The starting design is a 90-residue, four-helix minibinder set against a pseudouridine synthase from a Thermoprotei archaeon. All structures and binding outcomes here are computational predictions, not measurements.

Target sequence: MKCVEATDSDRDFLRMLLDYNLVPGAGNALDYFDTLELCFSETTAKLRYVKSEWGTIMTIRAGDMHVIPRIPLALTLQRIVPHPKLRVVVADEIADDIPEGGTVFSRHIIEIDSELRAGDEALLVNEHDRLIGVVTLRLSPQEILFFTQGAAGILRERIKKVTK

Starting design: MTLQEYLDLEYELAEWVIKQFIDKDNKEEKEEIKEQTRDILLALYINGIDVTLEEAKEVIKKAFEKDLSIDEVVEIVRKEQGGKKNGKRR

Predicted complex (target, then binder):
């Protein structure tokens, strides 16, 4: 990877990319990060991820510029994007049981932003809007709410819990 | 507080938390603690909550002892600071 500091023009591009990929206003999350670095694949020269002083904030799928938020960005998004936008809400009883890389099942989802689509990245939250992590949807909100069978998505990254 | 001050706190606090809570040959557990410490301080920064190193240690100790979420940590700090009177601080 070759990383370079983002210019003001790069920041404007990233803001637009977040607004397009996630929800209007999501790009305002970048105001919480003073330094951003764009990291490019040395093999393909394509943008692969963005780093901040808090660590990597997003990864980017090069073919279509699909954005996958990382935990630092997801925490910021949860703060600035009002509920229920961008949310997938699971029952409190199972929130701590979903491991990173694990399946989020339709039967556990009690609310979901109706403007999401299959393939979208979203904020997985509990019933109190507390961030669990970032989920990639496999099913649309209609499929999730009307058909209780199936794997609704995959938990890409979760907030770490330290158990004693 | 400035962003750099939060980052300095994060650096110092992560090492302290590891010393308090890990028997310390588990690299994965150390990384999880570092990530949790970072996430807590980022949440405080995002919410505009100033903390001293000692306040941060206190709330993180409570968080690990009581399995508190990040949002619960933020609320505890907010309430404890709201109950204190300090005419000249920070």
């Amino acid at each position: 990877m070759k990383c370079v500091e983002a210019t003001d023009s790069d920041r404007d591009f990233l803001r637009m990319l977040l607004d397009y990929n996630l929800v209007p206003g999501a790009g305002n999350a970048l105001d919480y990060f003073d330094t951003l670095e764009l990291c490019f694949s040395e093999t393909t020269a394509k943008l692969r991820y963005v780093k901040s002083e808090w660590g990597t904030i997003m990864t980017i799928r090069a073919g279509d510029m699909h954005v996958i938020p990382r935990i630092p960005l997801a925490l910021t998004l949860q703060r600035i994007v009002p509920h229920p936008k961008l949310r997938v809400v699971v029952a409190d009883e199972i929130a701590d049981d979903i491991p990173e890389g694990g399946t989020v099942f339709s039967r556990h989802i009690i609310e979901i932003d109706s403007e999401l689509r299959a393939g979208d990245e979203a904020l997985l939250v509990n019933e109190h809007d507390r961030l669990i992590g970032v989920v990639t949807l496999r099913l649309s909100p209609q499929e999730i709410l009307f058909f209780t069978q199936g794997a609704a998505g995959i938990l890409r990254e979760r907030i770490k819990k330290v158990t004693k | 507080m400035t962003l750099q001050e939060y980052l300095d706190l994060e650096y110092e606090l992560a090492e302290w938390v590891i010393k308090q809570f890990i028997d310390k040959d588990n690299k994965e557990e150390k990384e999880e603690i570092k990530e949790q410490t970072r996430d807590i301080l980022l949440a405080l920064y995002i919410n505009g909550i100033d903390v001293t190193l000692e306040e941060a240690k206190e709330v993180i100790k409570k968080a690990f002892e009581k399995d508190l979420s990040i949002d619960e940590v933020v609320e505890i700090v907010r309430k404890e600071q709201g109950g204190k009177k300090n005419g000249k601080r920070r």

Binder helices 1 and 2 surround the target's loop tryptophan, W54, and helix 2 also lies against target Y32, P72, L75, T76 and R79. Helices 2 and 3 meet target V162, while helix 4 reaches target I159 and R130. Every edit is to the binder, and each variant is built on and compared with the current lead, initially the starting design.

What happens with D39→E + L42→A + E65→S?

Result: The modelled interaction gets weaker, and no reliable pose emerges. In helix 2, D39 touched target L75, and L42 rested against target W54 and P72; helix 3's E65 was peripheral. Alanine may leave a hydrophobic gap, though the edits cannot be separated.

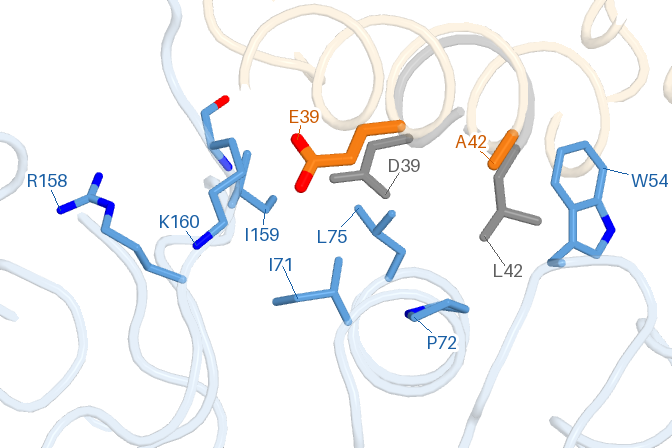
D39→E and L42→A overlaid on the lead's pose near target W54, P72 and L75, with old side chains gray, new ones orange and target residues blue. Throughout, dashed lines are the polar contacts of just the one model drawn; some don't hold up in repeat predictions, and the text doesn't count them.

How does E32→D + E65→K + S69→T fare?

Result: The modelled interaction weakens, leaving the pose uncertain. Helix 2's E32 only grazed target K160 and V162, E65 target K164, and loop residue S69 target R130. Such marginal contacts do not explain the loss.

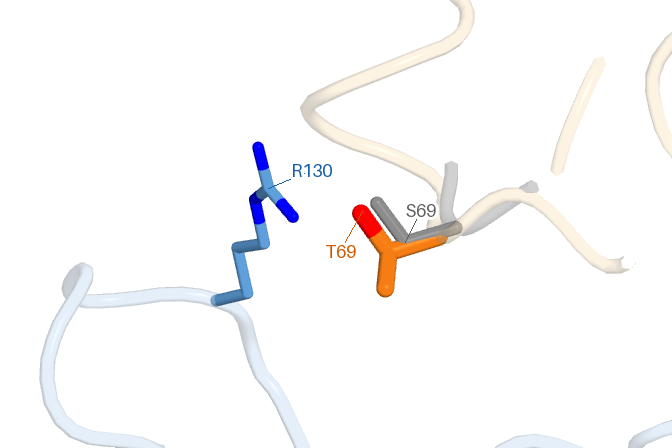
S69→T overlaid on the lead's pose beside target R130.

What follows from L3→N + L7→K + N86→D?

Result: The modelled interaction gets much stronger, and this becomes the current lead. Both helix 1 leucines lay against target E53 and W54. N3 now hydrogen-bonds to target D34, E53, W54 and the Y32 backbone. K7 keeps leucine's packing and adds a bond to the target E53 backbone. Polar groups seem to suit this acidic patch, although neither edit is isolated. Loop position 86 has no lasting contact before or after.

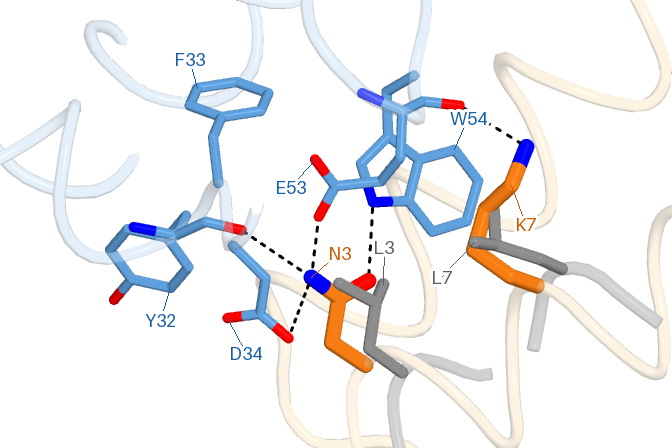
L3→N and L7→K among target Y32, D34, E53 and W54.

What does E10→Q + L42→E do?

Result: The modelled interaction is far weaker, with no dependable pose. Helix 1's E10 only brushed target W54, but L42 nestled among target W54, P72 and L75. Placing a charge in that nonpolar site is the likelier cause.

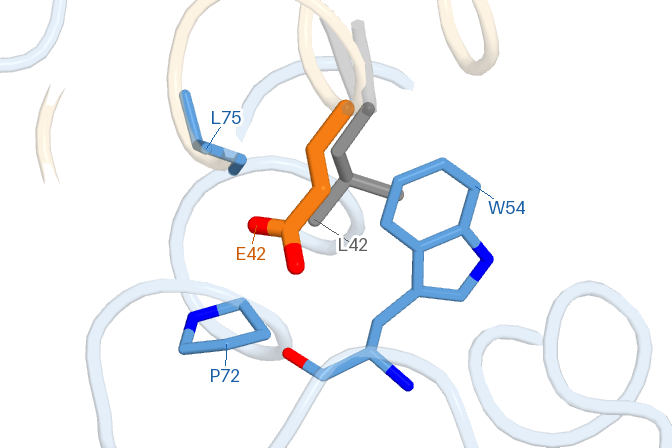
L42→E overlaid on the lead's pose near target W54, P72 and L75.

What comes of Y6→W + F64→V + D67→I?

Result: The modelled interaction gets weaker. Helix 1's W6 still meets target W54, helix 3's V64 still meets target V162, and I67 turns a faint loop contact into packing against target K161. However, binder K7 loses its contact with W54, perhaps displaced by the bulkier ring.

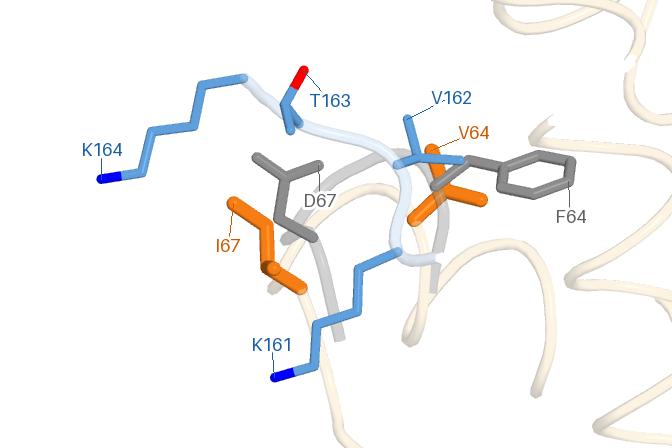
D67→I and F64→V beside target K161 through K164.

How about F21→Y + I46→M?

Result: This pair weakens the modelled interaction. Helix 1's Y21 keeps the contact with target K164. In helix 2, M46 retains target Y32, L75 and T76 but trades packing against R79 for a hydrogen bond from its own backbone. Binder L68 gains a backbone bond to target V162, while N3 loses its bond to target D34, and binder Q36 and R38 shed contacts. Flexible methionine may seat the helix differently.

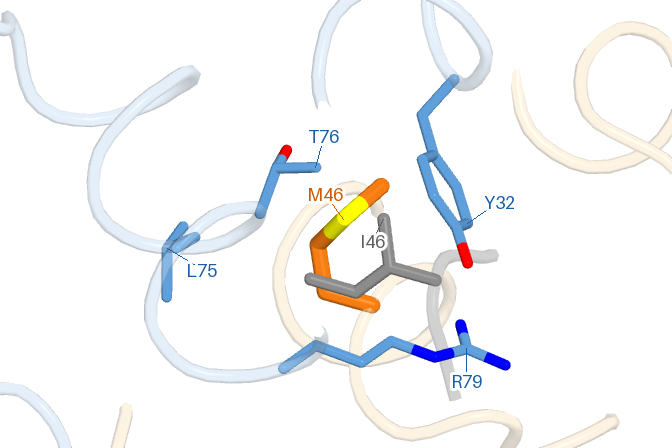
I46→M among target Y32, L75, T76 and R79.

What is the effect of K7→L + I46→T?

Result: The modelled interaction weakens sharply, and the pose is unresolved. Leucine cannot make K7's side-chain bond to the target E53 backbone, and threonine offers less nonpolar surface to I46's site by target Y32 and L75. Either could matter.

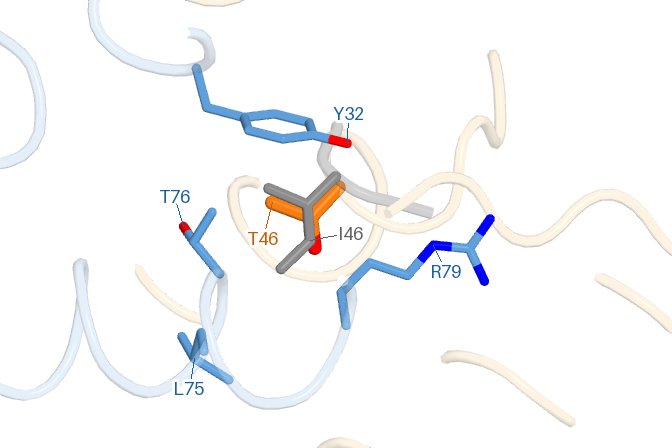
I46→T overlaid on the lead's pose near target Y32, L75, T76 and R79.

How does K7→I + Q36→L + Y45→V compare?

Result: The modelled interaction is weaker. I7 keeps its packing but drops the bond to target E53. In helix 2, L36 gives up glutamine's packing and bond to the target V162 backbone, while V45 keeps target W54 but loses Y32, backbone bond included. Binder N3 also loses its bond to W54. The missing hydrogen bonds may add up.

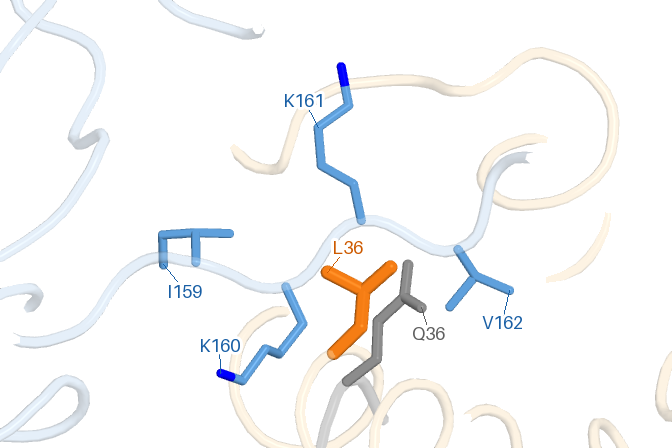
Q36→L near target I159 through V162.

What happens with N3→M + I46→A + F64→Q?

Result: The modelled interaction becomes much weaker, without a trustworthy pose. Methionine cannot reproduce N3's hydrogen-bond network, alanine removes most of I46's bulk, and glutamine replaces the ring against target V162. Any of these could contribute.

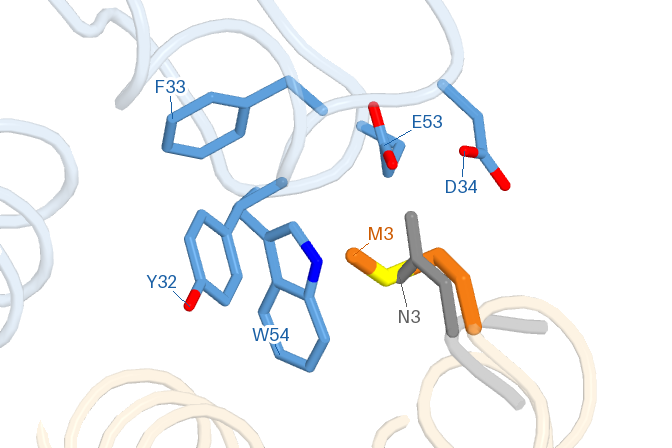
N3→M overlaid on the lead's pose near target Y32, D34, E53 and W54.

What about Y6→F + K27→E?

Result: The modelled interaction stays about the same, and the lead stands. F6 rests against target W54 as tyrosine did, suggesting the hydroxyl is dispensable. Position 27, in helix 2, has no persistent target contact either way. Binder Q36 loses its packing against target V162.

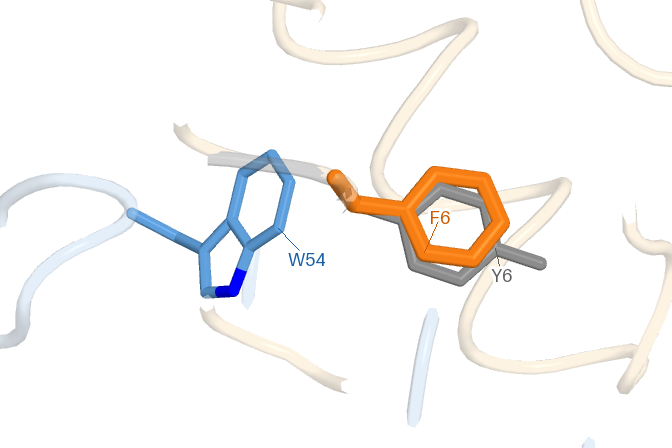
Y6→F beside target W54.

What does D39→Y do?

Result: The modelled interaction gets stronger, giving a new lead. Aspartate touched only target L75, whereas tyrosine covers I71, P72 and L75. An aromatic ring probably suits this nonpolar helix face better than a short charged group. The gain comes despite N3 losing its bond to the target Y32 backbone and binder Q36 and R38 each losing a contact.

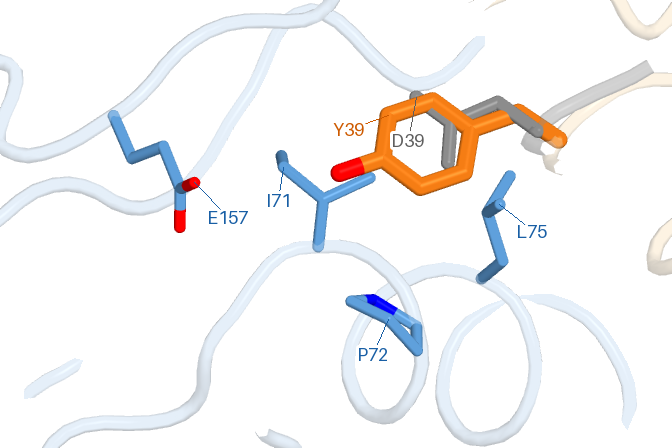
D39→Y with target I71, P72, L75 and E157.

How does D67→E fare?

Result: The modelled interaction is essentially unchanged, so the edit is not kept. D67 leaned on target K161, while E67 only skims K161 through K164. That loop contact appears to count for little.

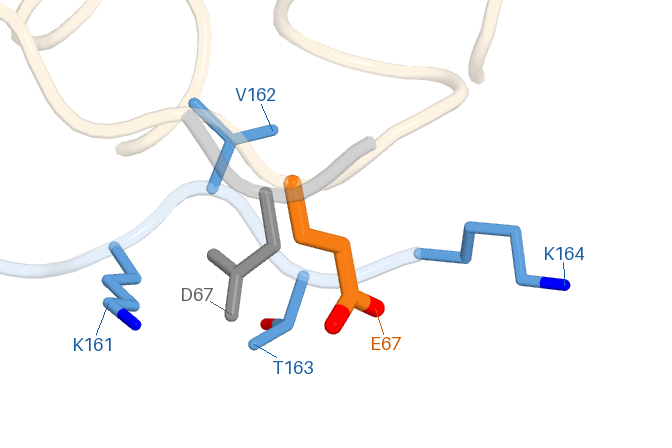
D67→E near target K161 through K164.

What follows from K7→N + S69→V?

Result: The modelled interaction gets far weaker. N7 keeps the bond to the target E53 backbone but no longer lies against E53 and W54. V69 exchanges a faint contact with target R130 for packing against K161. Lysine's length may matter, though the valine could share responsibility.

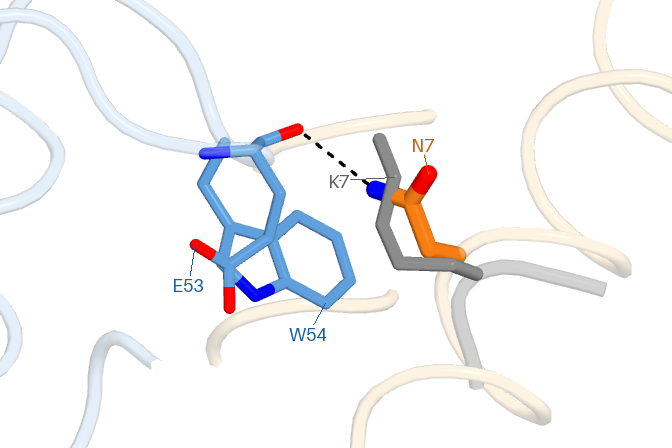
K7→N beside target E53 and W54.

What comes of K7→Q + R38→H + L42→I?

Result: A much weaker modelled interaction follows. Q7 keeps its packing but loses the bond to target E53. Helix 2's H38 stays against target W54 and adds a bond to its backbone, I42 keeps leucine's partners, and binder Q36 and I46 gain contacts. The lost lysine bond and charge are suspects, but the contacts do not explain so large a drop.

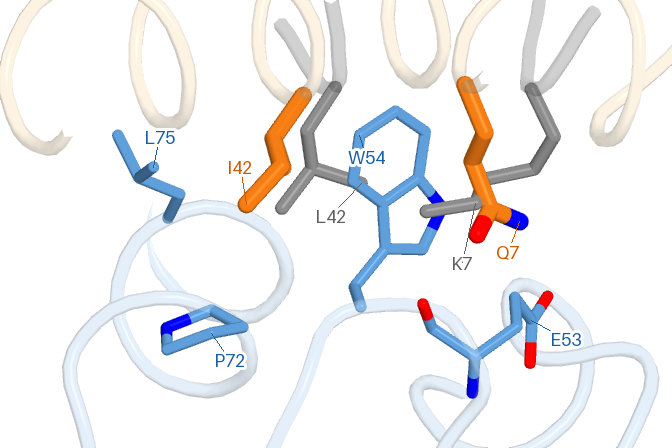
L42→I and K7→Q with target E53, W54, P72 and L75.

What is the effect of E32→T + N47→Y?

Result: The modelled interaction strengthens, and the variant takes the lead. Two glancing helix 2 contacts become firmer: T32 against target V162 and Y47 against target R79. Threonine's methyl suits a valine, and aromatic rings pair well with arginine. Binder D67 also gains a salt bridge to target K161, and binder D71 a hydrogen bond to target Q78. Neither edit can be credited separately.

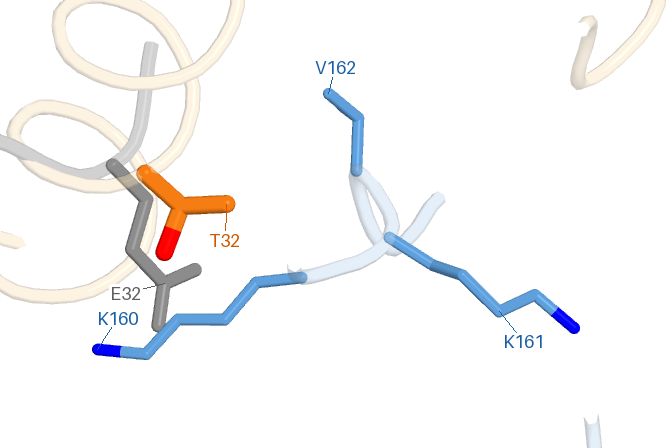
E32→T near target K160, K161 and V162.

What happens with D71→S?

Result: The modelled interaction holds roughly level, and the lead keeps D71. In helix 4, serine still touches target R130 but loses the bond to target Q78, which therefore seems to contribute little.

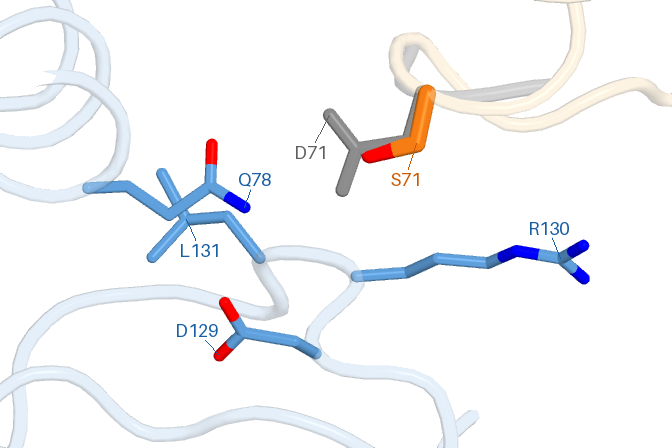
D71→S with target Q78, D129, R130 and L131.

How does Q36→L + R38→S + D67→E compare?

Result: The modelled interaction gets stronger, and all three edits carry forward. L36 lies against target K160 instead of bonding to its backbone, S38 largely withdraws from target W54, and E67 loses the salt bridge to target K161. Binder I70 gains contact with target I159, and binder D71 bonds to the target L131 backbone, so helix 4 may settle better. The cause is unclear: D67→E alone was neutral earlier, and Q36→L also appeared in a weaker variant.

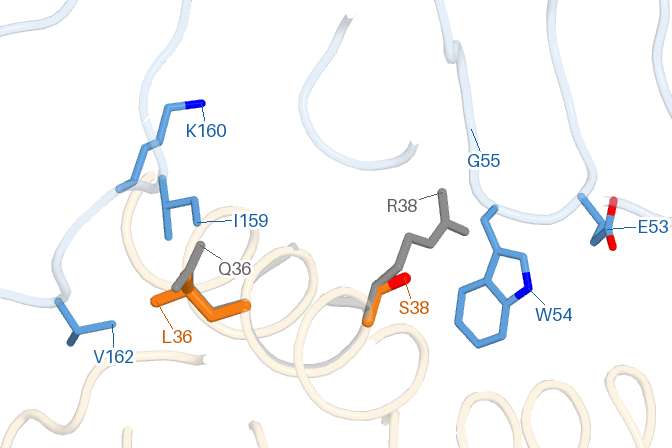
Q36→L and R38→S with target W54, I159, K160 and V162.

What does E10→A do?

Result: The modelled interaction gets weaker, so E10 stays. Both side chains only graze target W54, leaving the loss unexplained by contacts.

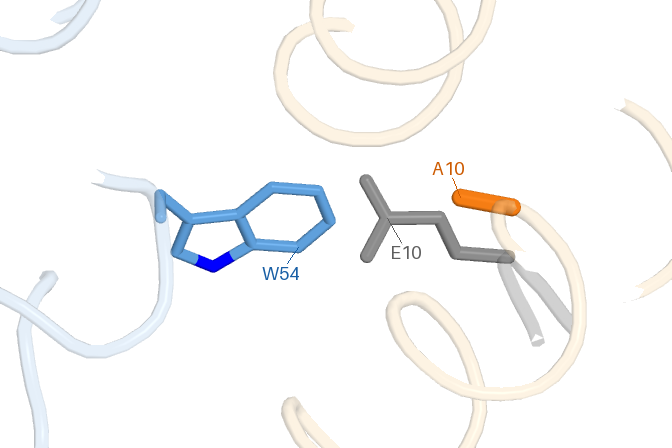
E10→A near target W54.

The best design overall is the lead produced by Q36→L + R38→S + D67→E, which also carries L3→N + L7→K + N86→D, D39→Y and E32→T + N47→Y. Its modelled interaction is much stronger than the starting design's, and its interface is predicted with confidence.

Final design: MTNQEYKDLEYELAEWVIKQFIDKDNKEEKETIKELTSYILLALYIYGIDVTLEEAKEVIKKAFEKELSIDEVVEIVRKEQGGKKDGKRR

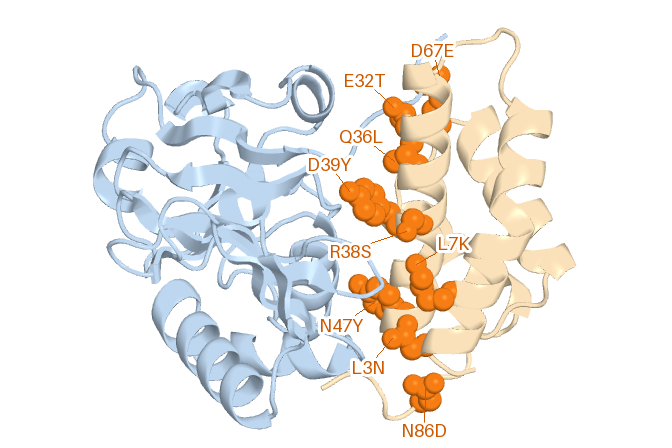
The final complex, with the target pale blue, the binder pale orange and side chains that differ from the start as orange spheres.

For this target, the predictions favor enclosing W54 with aromatic binder residues at 6 and 45 and leucines at 41 and 42. The neighboring acidic patch, target D34 and E53, appears to want polar partners: asparagine at 3, and lysine at 7, the only residue tried there that both packs and hydrogen-bonds.

Along the target helix from I71 to R79, the predictions favor substantial, largely nonpolar side chains: binder Y39, I46 and Y47. Of these, Y39 is the one improvement isolated by a single edit. Binder I33 and F64 cover target V162, and binder I70 covers I159. Around the rim, binder D23, E35, E72 and E75 form salt bridges with target K164, K160 and R130, though none was edited. Binder positions 67 and 71 tolerate the substitutions tried singly.

The predictions argue against shrinking or charging L42, shrinking I46, replacing N3 or K7, and trimming Y45, although all that evidence comes from combined edits. They also favor keeping E10, whose replacement by alanine weakens the modelled interaction even though it scarcely reaches the target.